# A minibinder against a ProQ/FINO family protein

The target is a ProQ/FINO family protein from Rhodoblastus acidophilus, possibly a single domain of it: MNKTAKARCNAARDLLHAKWPTAFAGRGCSKKPLAIGITKQIMTELPEIGFHRLTAALSDYCSGPTYLRNVIEGAPRVGLDGRPCGVVSPDEASYAAQRLADWKTHRDAKSVERAAQ

The starting design is a 93-residue minibinder: MSEEFPESLEDLIFDLAEAQADKVERAYKEGKLSKEEFDKRVDSLGKMTTIPFPFNSKELVEEYIKLIKEADPGSKRGKRILREFNELKKRLQ

The site is largely helical. In the starting complex, binder helices 1 and 2 meet around the target's F51 and H52. Helix 2 also runs past target I36 and S59, while the start of helix 1 and the loop after helix 2 reach target Y95 and R99.

Every structure and every effect on binding described here is computed by a predictive model, and none is measured. Each step makes several binder mutations in the parent, the best design up to that point, so an outcome belongs to the whole set.

## The two helices and the loop at Y95

Step 1 makes E10Q, E25W and F53Y. Binder E10 forms a salt bridge with target R99 and a hydrogen bond to Y95, E25 accepts hydrogen bonds from the backbone of target F51 and H52, and F53 grazes Y95. Predicted binding is much weaker, and the parent is kept. No reliable complex emerges, so new contacts cannot be read. Removing two carboxylates that both have polar partners is a plausible cause.

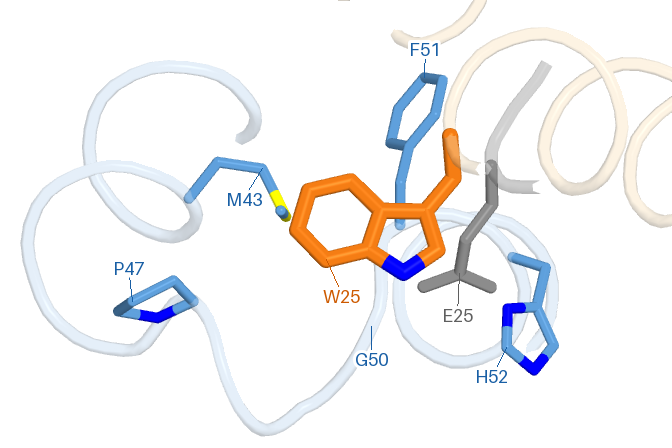
Binder E25W near target G50, F51 and H52, with the old side chain gray, the new one orange and target residues blue. These views use one predicted model apiece and draw its polar contacts as dashes; the discussion ignores those that don't recur across predictions.

Step 2 tries T49S, I51M and P52S. Binder T49 rests on target S59, I51 on I36 and E92, and P52 on Y95. The set is predicted to be neutral and is not retained. M51 still lies against target I36, while both serines make only glancing contacts, suggesting that the original threonine and proline contribute little here.

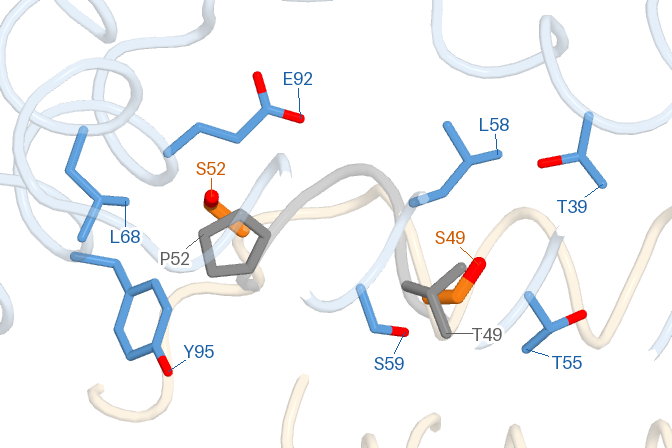
Binder P52S and T49S with target T55, L58, S59, E92 and Y95.

Step 3 introduces R41K, L45H and F55L. Binder R41 brushes target F51, L45 sits against that ring, and F55 contacts Y95. Predicted affinity is essentially unchanged, so the parent stays. Binder H45 keeps the F51 contact, perhaps because its flat ring can cover the surface much as leucine does, and L55 touches target R99 instead of Y95.

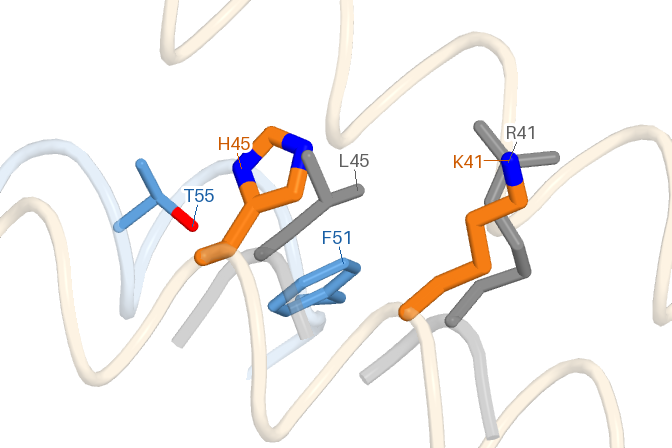
Binder L45H and R41K beside target F51 and T55.

## The surface around H52 and T55

Step 4 combines E18M, I51M and L60K. Binder E18 hydrogen-bonds to target H52 and touches A56, I51 contacts I36 and E92, and L60 has no consistent partner. The result is a better predicted binder and becomes the parent. M18 gives up the hydrogen bond but spreads across target H52, T55 and A56, a surface that may suit an uncharged side chain. M51 only skims target E92, and K60 remains unengaged.

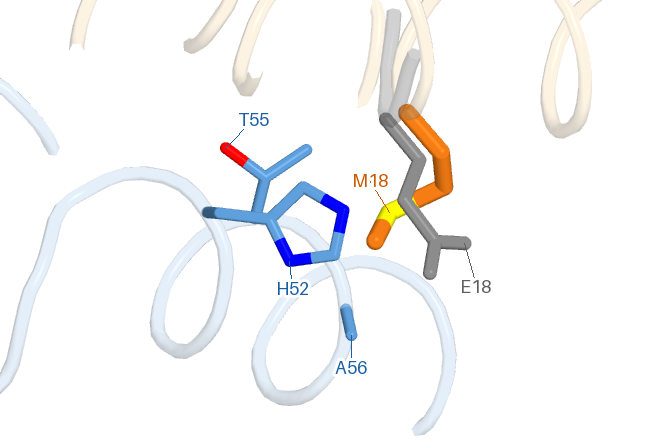
Binder E18M with target H52, T55 and A56.

Step 5 makes M18S, K47M and P52M. Binder M18 covers target H52, T55 and A56, K47 leans on I36, and P52 lies against E92 and Y95. Predicted affinity decreases, and the set is dropped. S18 hydrogen-bonds to target H52, but both new methionines touch the target only lightly, and binder T50 leaves target L58 and C62. Looser packing along helix 2 may explain the loss.

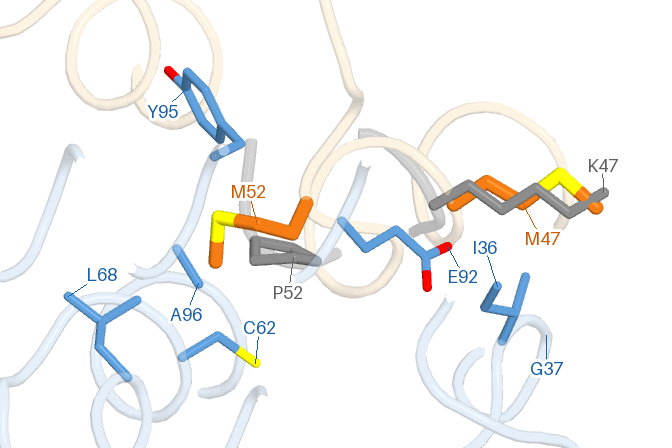
Binder P52M and K47M with target I36, C62, L68, E92 and Y95.

Step 6 brings A21S, D22E and T49V. Binder A21 nestles against target F51, H52 and T55, D22 touches H52, and T49 touches T55. These mutations are expected to enhance affinity and are carried forward. S21 adds a hydrogen bond to target H52, E22 maintains its contact, and V49 meets both T55 and S59. Serine probably supplies a polar partner with little extra bulk, while valine keeps the shape of threonine without a hydroxyl to desolvate.

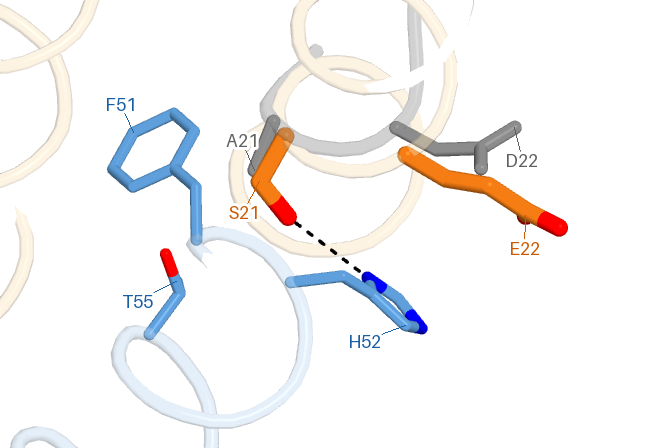
Binder A21S and D22E against target F51, H52 and T55.

## The loop after helix 2 and the middle of helix 1

Step 7 tests E3K, P52G and R77I. Of these binder residues, only P52 has a steady contact, with target Y95. Predicted binding is about the same, and the parent is retained. None of the new residues engages the target, although binder S57 gains a hydrogen bond to target D91 and K60 a salt bridge with E92. These gains may offset the lost proline contact.

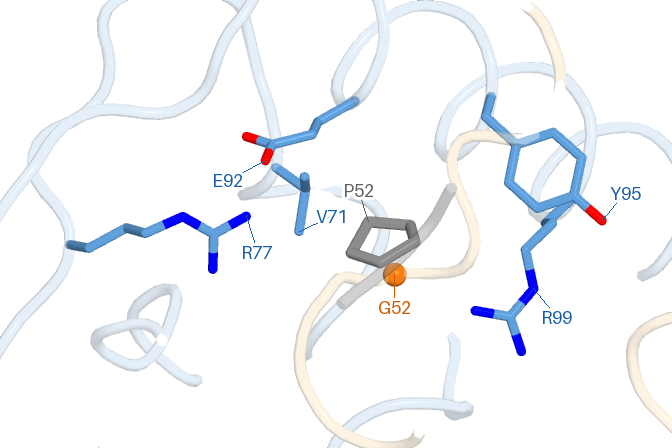
Binder P52G near target R77, E92, Y95 and R99.

Step 8 makes A17P, E22H and P52S. Binder A17 grazes target T55, E22 contacts H52, and P52 contacts Y95. This variant is a poorer predicted binder and is set aside. Each replacement keeps its predecessor's contact, but binder F14 loses target S59 and M18 loses H52. Proline lacks the backbone NH that a helix needs, so P17 may distort the segment carrying both residues.

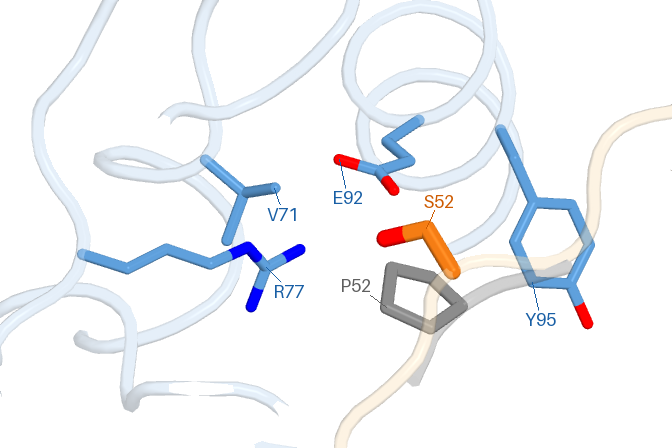
Binder P52S near target V71, R77, E92 and Y95.

Step 9 applies S21E, E25D and K60Q. Binder S21 fits against target F51 and T55 and bonds to H52, E25 bonds to the F51 backbone, and K60 touches D91. The combination is predicted to be strongly deleterious and is discarded. The model cannot place the binder reliably. Glutamate may be too large for position 21, and aspartate too short to reach the target backbone from position 25.

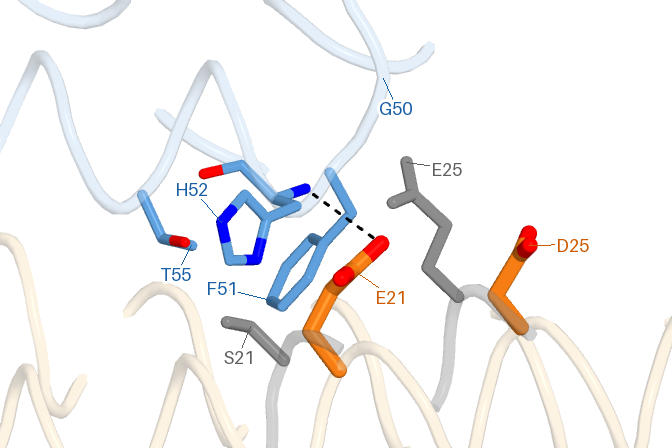
Binder S21E and E25D with target G50, F51, H52 and T55.

Step 10 joins E3K, Q20R and P52G. Binder E3 and Q20 make no lasting contact, and P52 rests on target Y95. Predicted affinity increases, giving a new parent. The binder shifts so that its N-terminal loop meets the target's C-terminal region, with F5 on target A109 and P6 and S8 at H106. G52 only brushes target Y95 and R99, while K3 and R20 remain unengaged. This set differs from step 7 only in having Q20R instead of R77I, and the contacts do not explain why that matters.

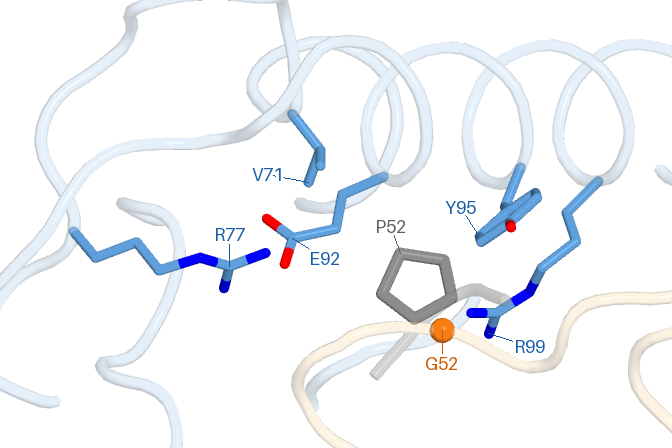
Binder P52G with target V71, R77, E92, Y95 and R99.

## The N-terminal loop and the contacts along helix 1

Step 11 makes M1D, E25K and K47R. Binder M1 has no regular partner, E25 bonds to the backbone of target F51 and H52, and K47 lies on I36. Predicted affinity falls sharply, and the parent stands. R47 preserves the I36 contact and D1 stays free, but K25 merely skims target H52. Lysine cannot accept hydrogen bonds from backbone NH groups, which makes E25K the likeliest cause.

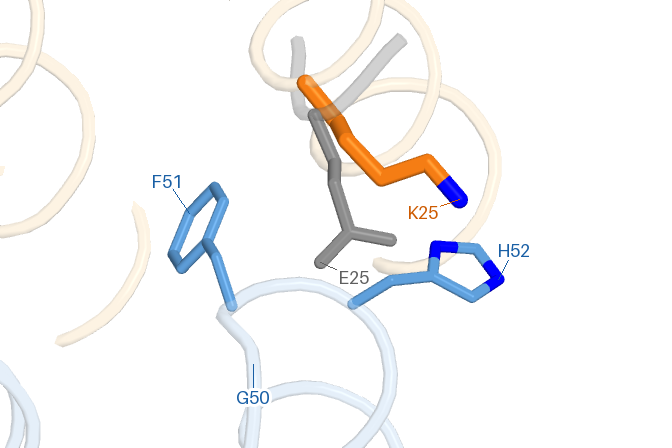
Binder E25K beside target G50, F51 and H52.

Step 12 introduces S8H, M18S and I81V. Binder S8 touches target H106 and forms a backbone hydrogen bond with it, M18 covers H52, T55 and A56, and I81 has no steady target contact. Predicted binding is stronger, and this design becomes the parent. H8 lies against target H106 and hydrogen-bonds to it, S18 bonds to H52 through both side chain and backbone, and binder F5 moves onto target Y95, Q98 and R99. M18S also appears in the weaker design of step 5, so its value may depend on the pose, or the gain may come from the N-terminal loop.

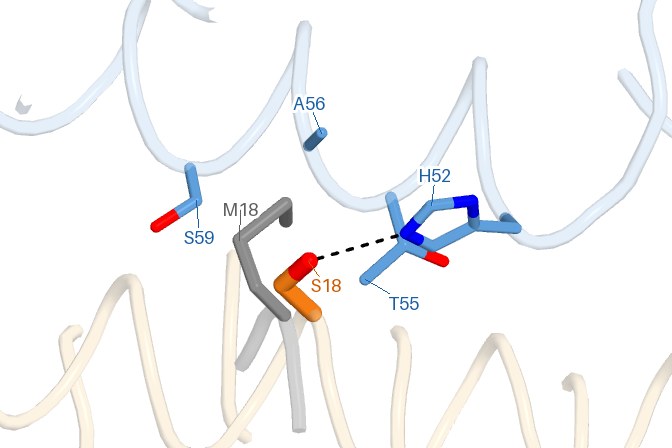
Binder M18S with target H52, T55, A56 and S59.

Step 13 tries H8Q, L9W and F14N. Binder H8 pairs with target H106, L9 contacts Y95, and F14 lies against target M1, C9 and A56. The net effect is predicted to be neutral, and the mutations are not kept. Q8 retains only a faint H106 contact, but W9 hydrogen-bonds to target Y95 and N14 to S59. The new polar interactions may compensate for those given up.

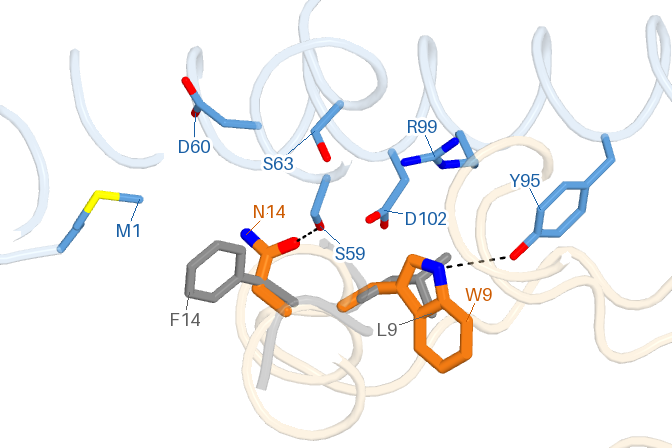
Binder F14N and L9W with target M1, S59, Y95 and R99.

Step 14 makes I13Y, S18V and M51W. Binder I13 grazes target S59 and R99, S18 bonds to H52, and M51 contacts I36 and E92. The variant is a far poorer predicted binder and is rejected. W51 adds a Y95 contact and a hydrogen bond to target E92, and Y13 still grazes S59. However, V18 touches target H52 and A56 without bonding, binder F5 loses R99 and D102, and H8 loses its bond to H106. The added bulk may gain local contacts at the expense of the overall fit.

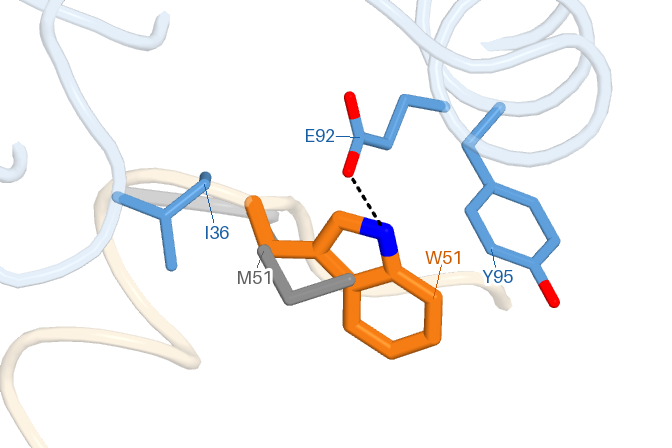
Binder M51W against target I36, E92 and Y95.

Step 15 combines D11G, F14V and L45N. Binder D11 brushes target M1, F14 covers target M1, C9 and A56, and L45 sits on F51. They are expected to reduce affinity greatly, so the parent remains. G11 makes no steady contact, V14 moves to target S59, N45 stays on F51, and binder F5 leaves Y95, Q98 and R99. Glycine and valine both favor a helix less than the residues they replace and may unsettle helix 1. Asparagine also offers target F51 little nonpolar surface.

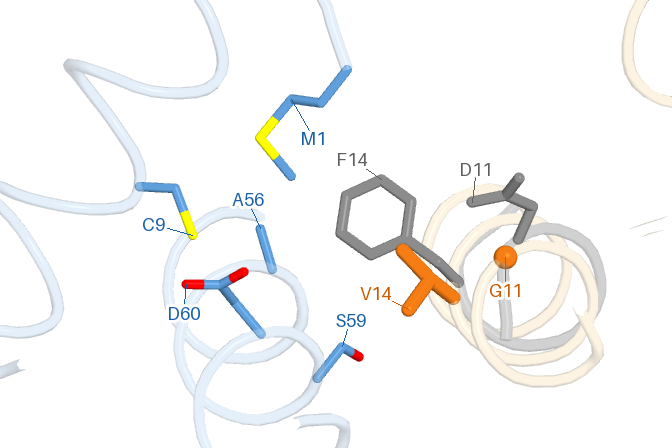
Binder F14V and D11G with target M1, C9, A56 and S59.

## The helix faces between F51 and S59

Step 16 applies L45R, V49T and P54K. Binder L45 contacts target F51, V49 fits against L58 and S59, and P54 rests on Y95. Predicted binding is much weaker, and the set is abandoned. R45 reaches target F51 and T55, T49 keeps only L58, and K54 trades Y95 for a salt bridge with D91. That bridge probably cannot repay the cost of putting polar groups at three nonpolar contacts.

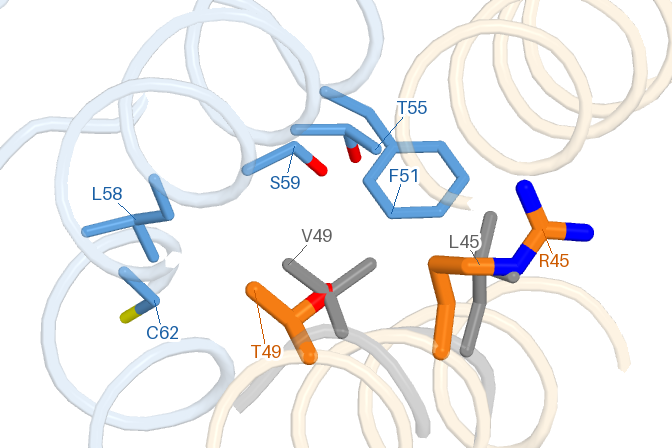
Binder V49T and L45R with target F51, T55, L58 and S59.

Step 17 makes F14W, S21Y and V42L. Binder F14 touches target M1, C9 and A56, S21 sits against F51, H52 and T55, and V42 contacts M43 and F51. Predicted affinity decreases steeply, leaving the parent in place. No dependable binding mode is found. All three replacements are larger, so crowding is a reasonable inference, particularly at position 21, where glutamate likewise accompanies loss of the modelled complex.

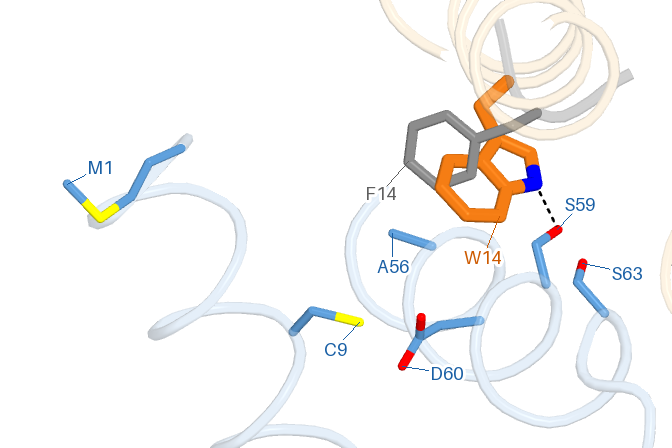
Binder F14W near target M1, C9, A56 and S59.

Step 18 tests S18E, E22S and V49I. Binder S18 bonds to target H52, E22 leans on the same histidine, and V49 contacts L58 and S59. The set is predicted to be highly deleterious and is not adopted. E18 and S22 both still touch target H52, although the backbone hydrogen bond at position 18 is gone. I49 contacts target T55, L58 and C62, while binder F5 loses Y95, R99 and D102. Larger side chains at 18 and 49 may tilt the binder enough to disengage its N-terminal loop.

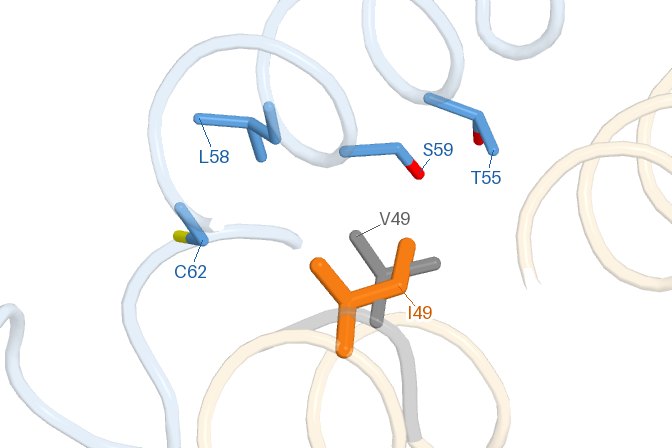
Binder V49I with target T55, L58, S59 and C62.

Step 19 introduces H8N, E25S and V49L. Binder H8 bonds to target H106, E25 to the backbone of F51 and H52, and V49 lies against L58 and S59. The result is a much poorer predicted binder, and the parent is kept. N8 loses contact, S25 only grazes target F51 and H52, and L49 exchanges L58 for T55. Shortening the side chains at 8 and 25 probably releases two widely separated points of attachment.

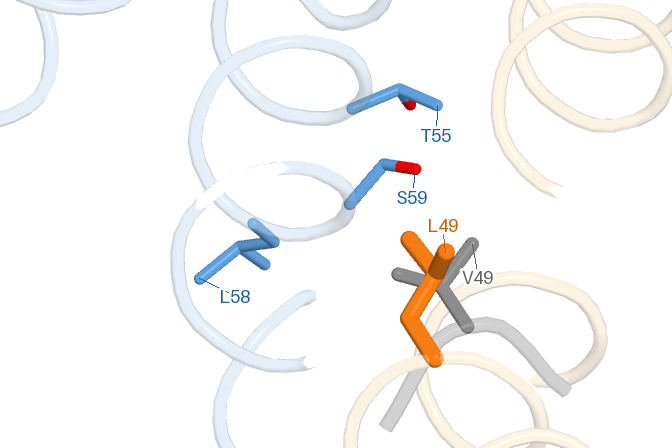
Binder V49L with target T55, L58 and S59.

## The complete interface

The best design comes from step 12. It is a far better predicted binder than the starting design, and its interface is modelled with confidence. Relative to the start, it carries E3K, S8H, E18S, Q20R, A21S, D22E, T49V, I51M, P52G, L60K and I81V.

Its sequence is: MSKEFPEHLEDLIFDLASARSEKVERAYKEGKLSKEEFDKRVDSLGKMVTMGFPFNSKEKVEEYIKLIKEADPGSKRGKRVLREFNELKKRLQ

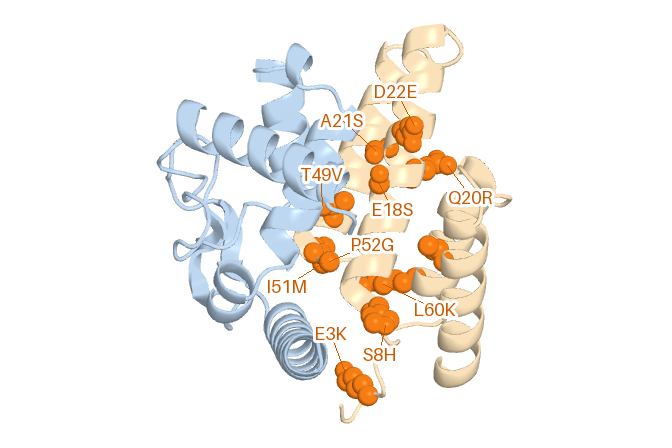
The whole final complex, with the target pale blue, the binder pale orange and side chains that differ from the start shown as orange spheres.

## What the target asks of a binder

The predictions favor a close fit around target F51 and H52. Binder E25 bonds to the backbone of both, and every design that replaces it, whether with tryptophan, aspartate, lysine or serine, is a much poorer predicted binder, though none changes it alone. Binder V24, F38, V42 and L45 surround the F51 ring with nonpolar surface. Histidine appears tolerable at 45, whereas asparagine and arginine occur only with large predicted losses.

Binder position 21 favors a small residue, alanine or serine, rather than glutamate or tyrosine. At 18, serine bonds to target H52 in the final pose, while methionine serves in an earlier one. Valine at 49 fits against target L58 and S59, and isoleucine and leucine each belong to much weaker predicted binders. Binder F14 covers target M1, C9 and A56, although a hydrogen-bonding asparagine can apparently substitute.

At the other end of the site, the predictions favor contacts with the target's C-terminal helix. Binder F5 lies across target Y95, Q98, R99 and D102, H8 meets H106, and E10 pairs with R99. Binder L9 and the loop from G52 to F55 gather around target Y95. Loss of F5 contacts recurs in the poorer predicted binders, even when the mutations lie far away.

The changes to avoid, as modelled, are losing the glutamate at 25, adding bulk where the helices already fit closely, placing proline or glycine within helix 1, and gaining a local hydrogen bond or salt bridge at the cost of contacts elsewhere.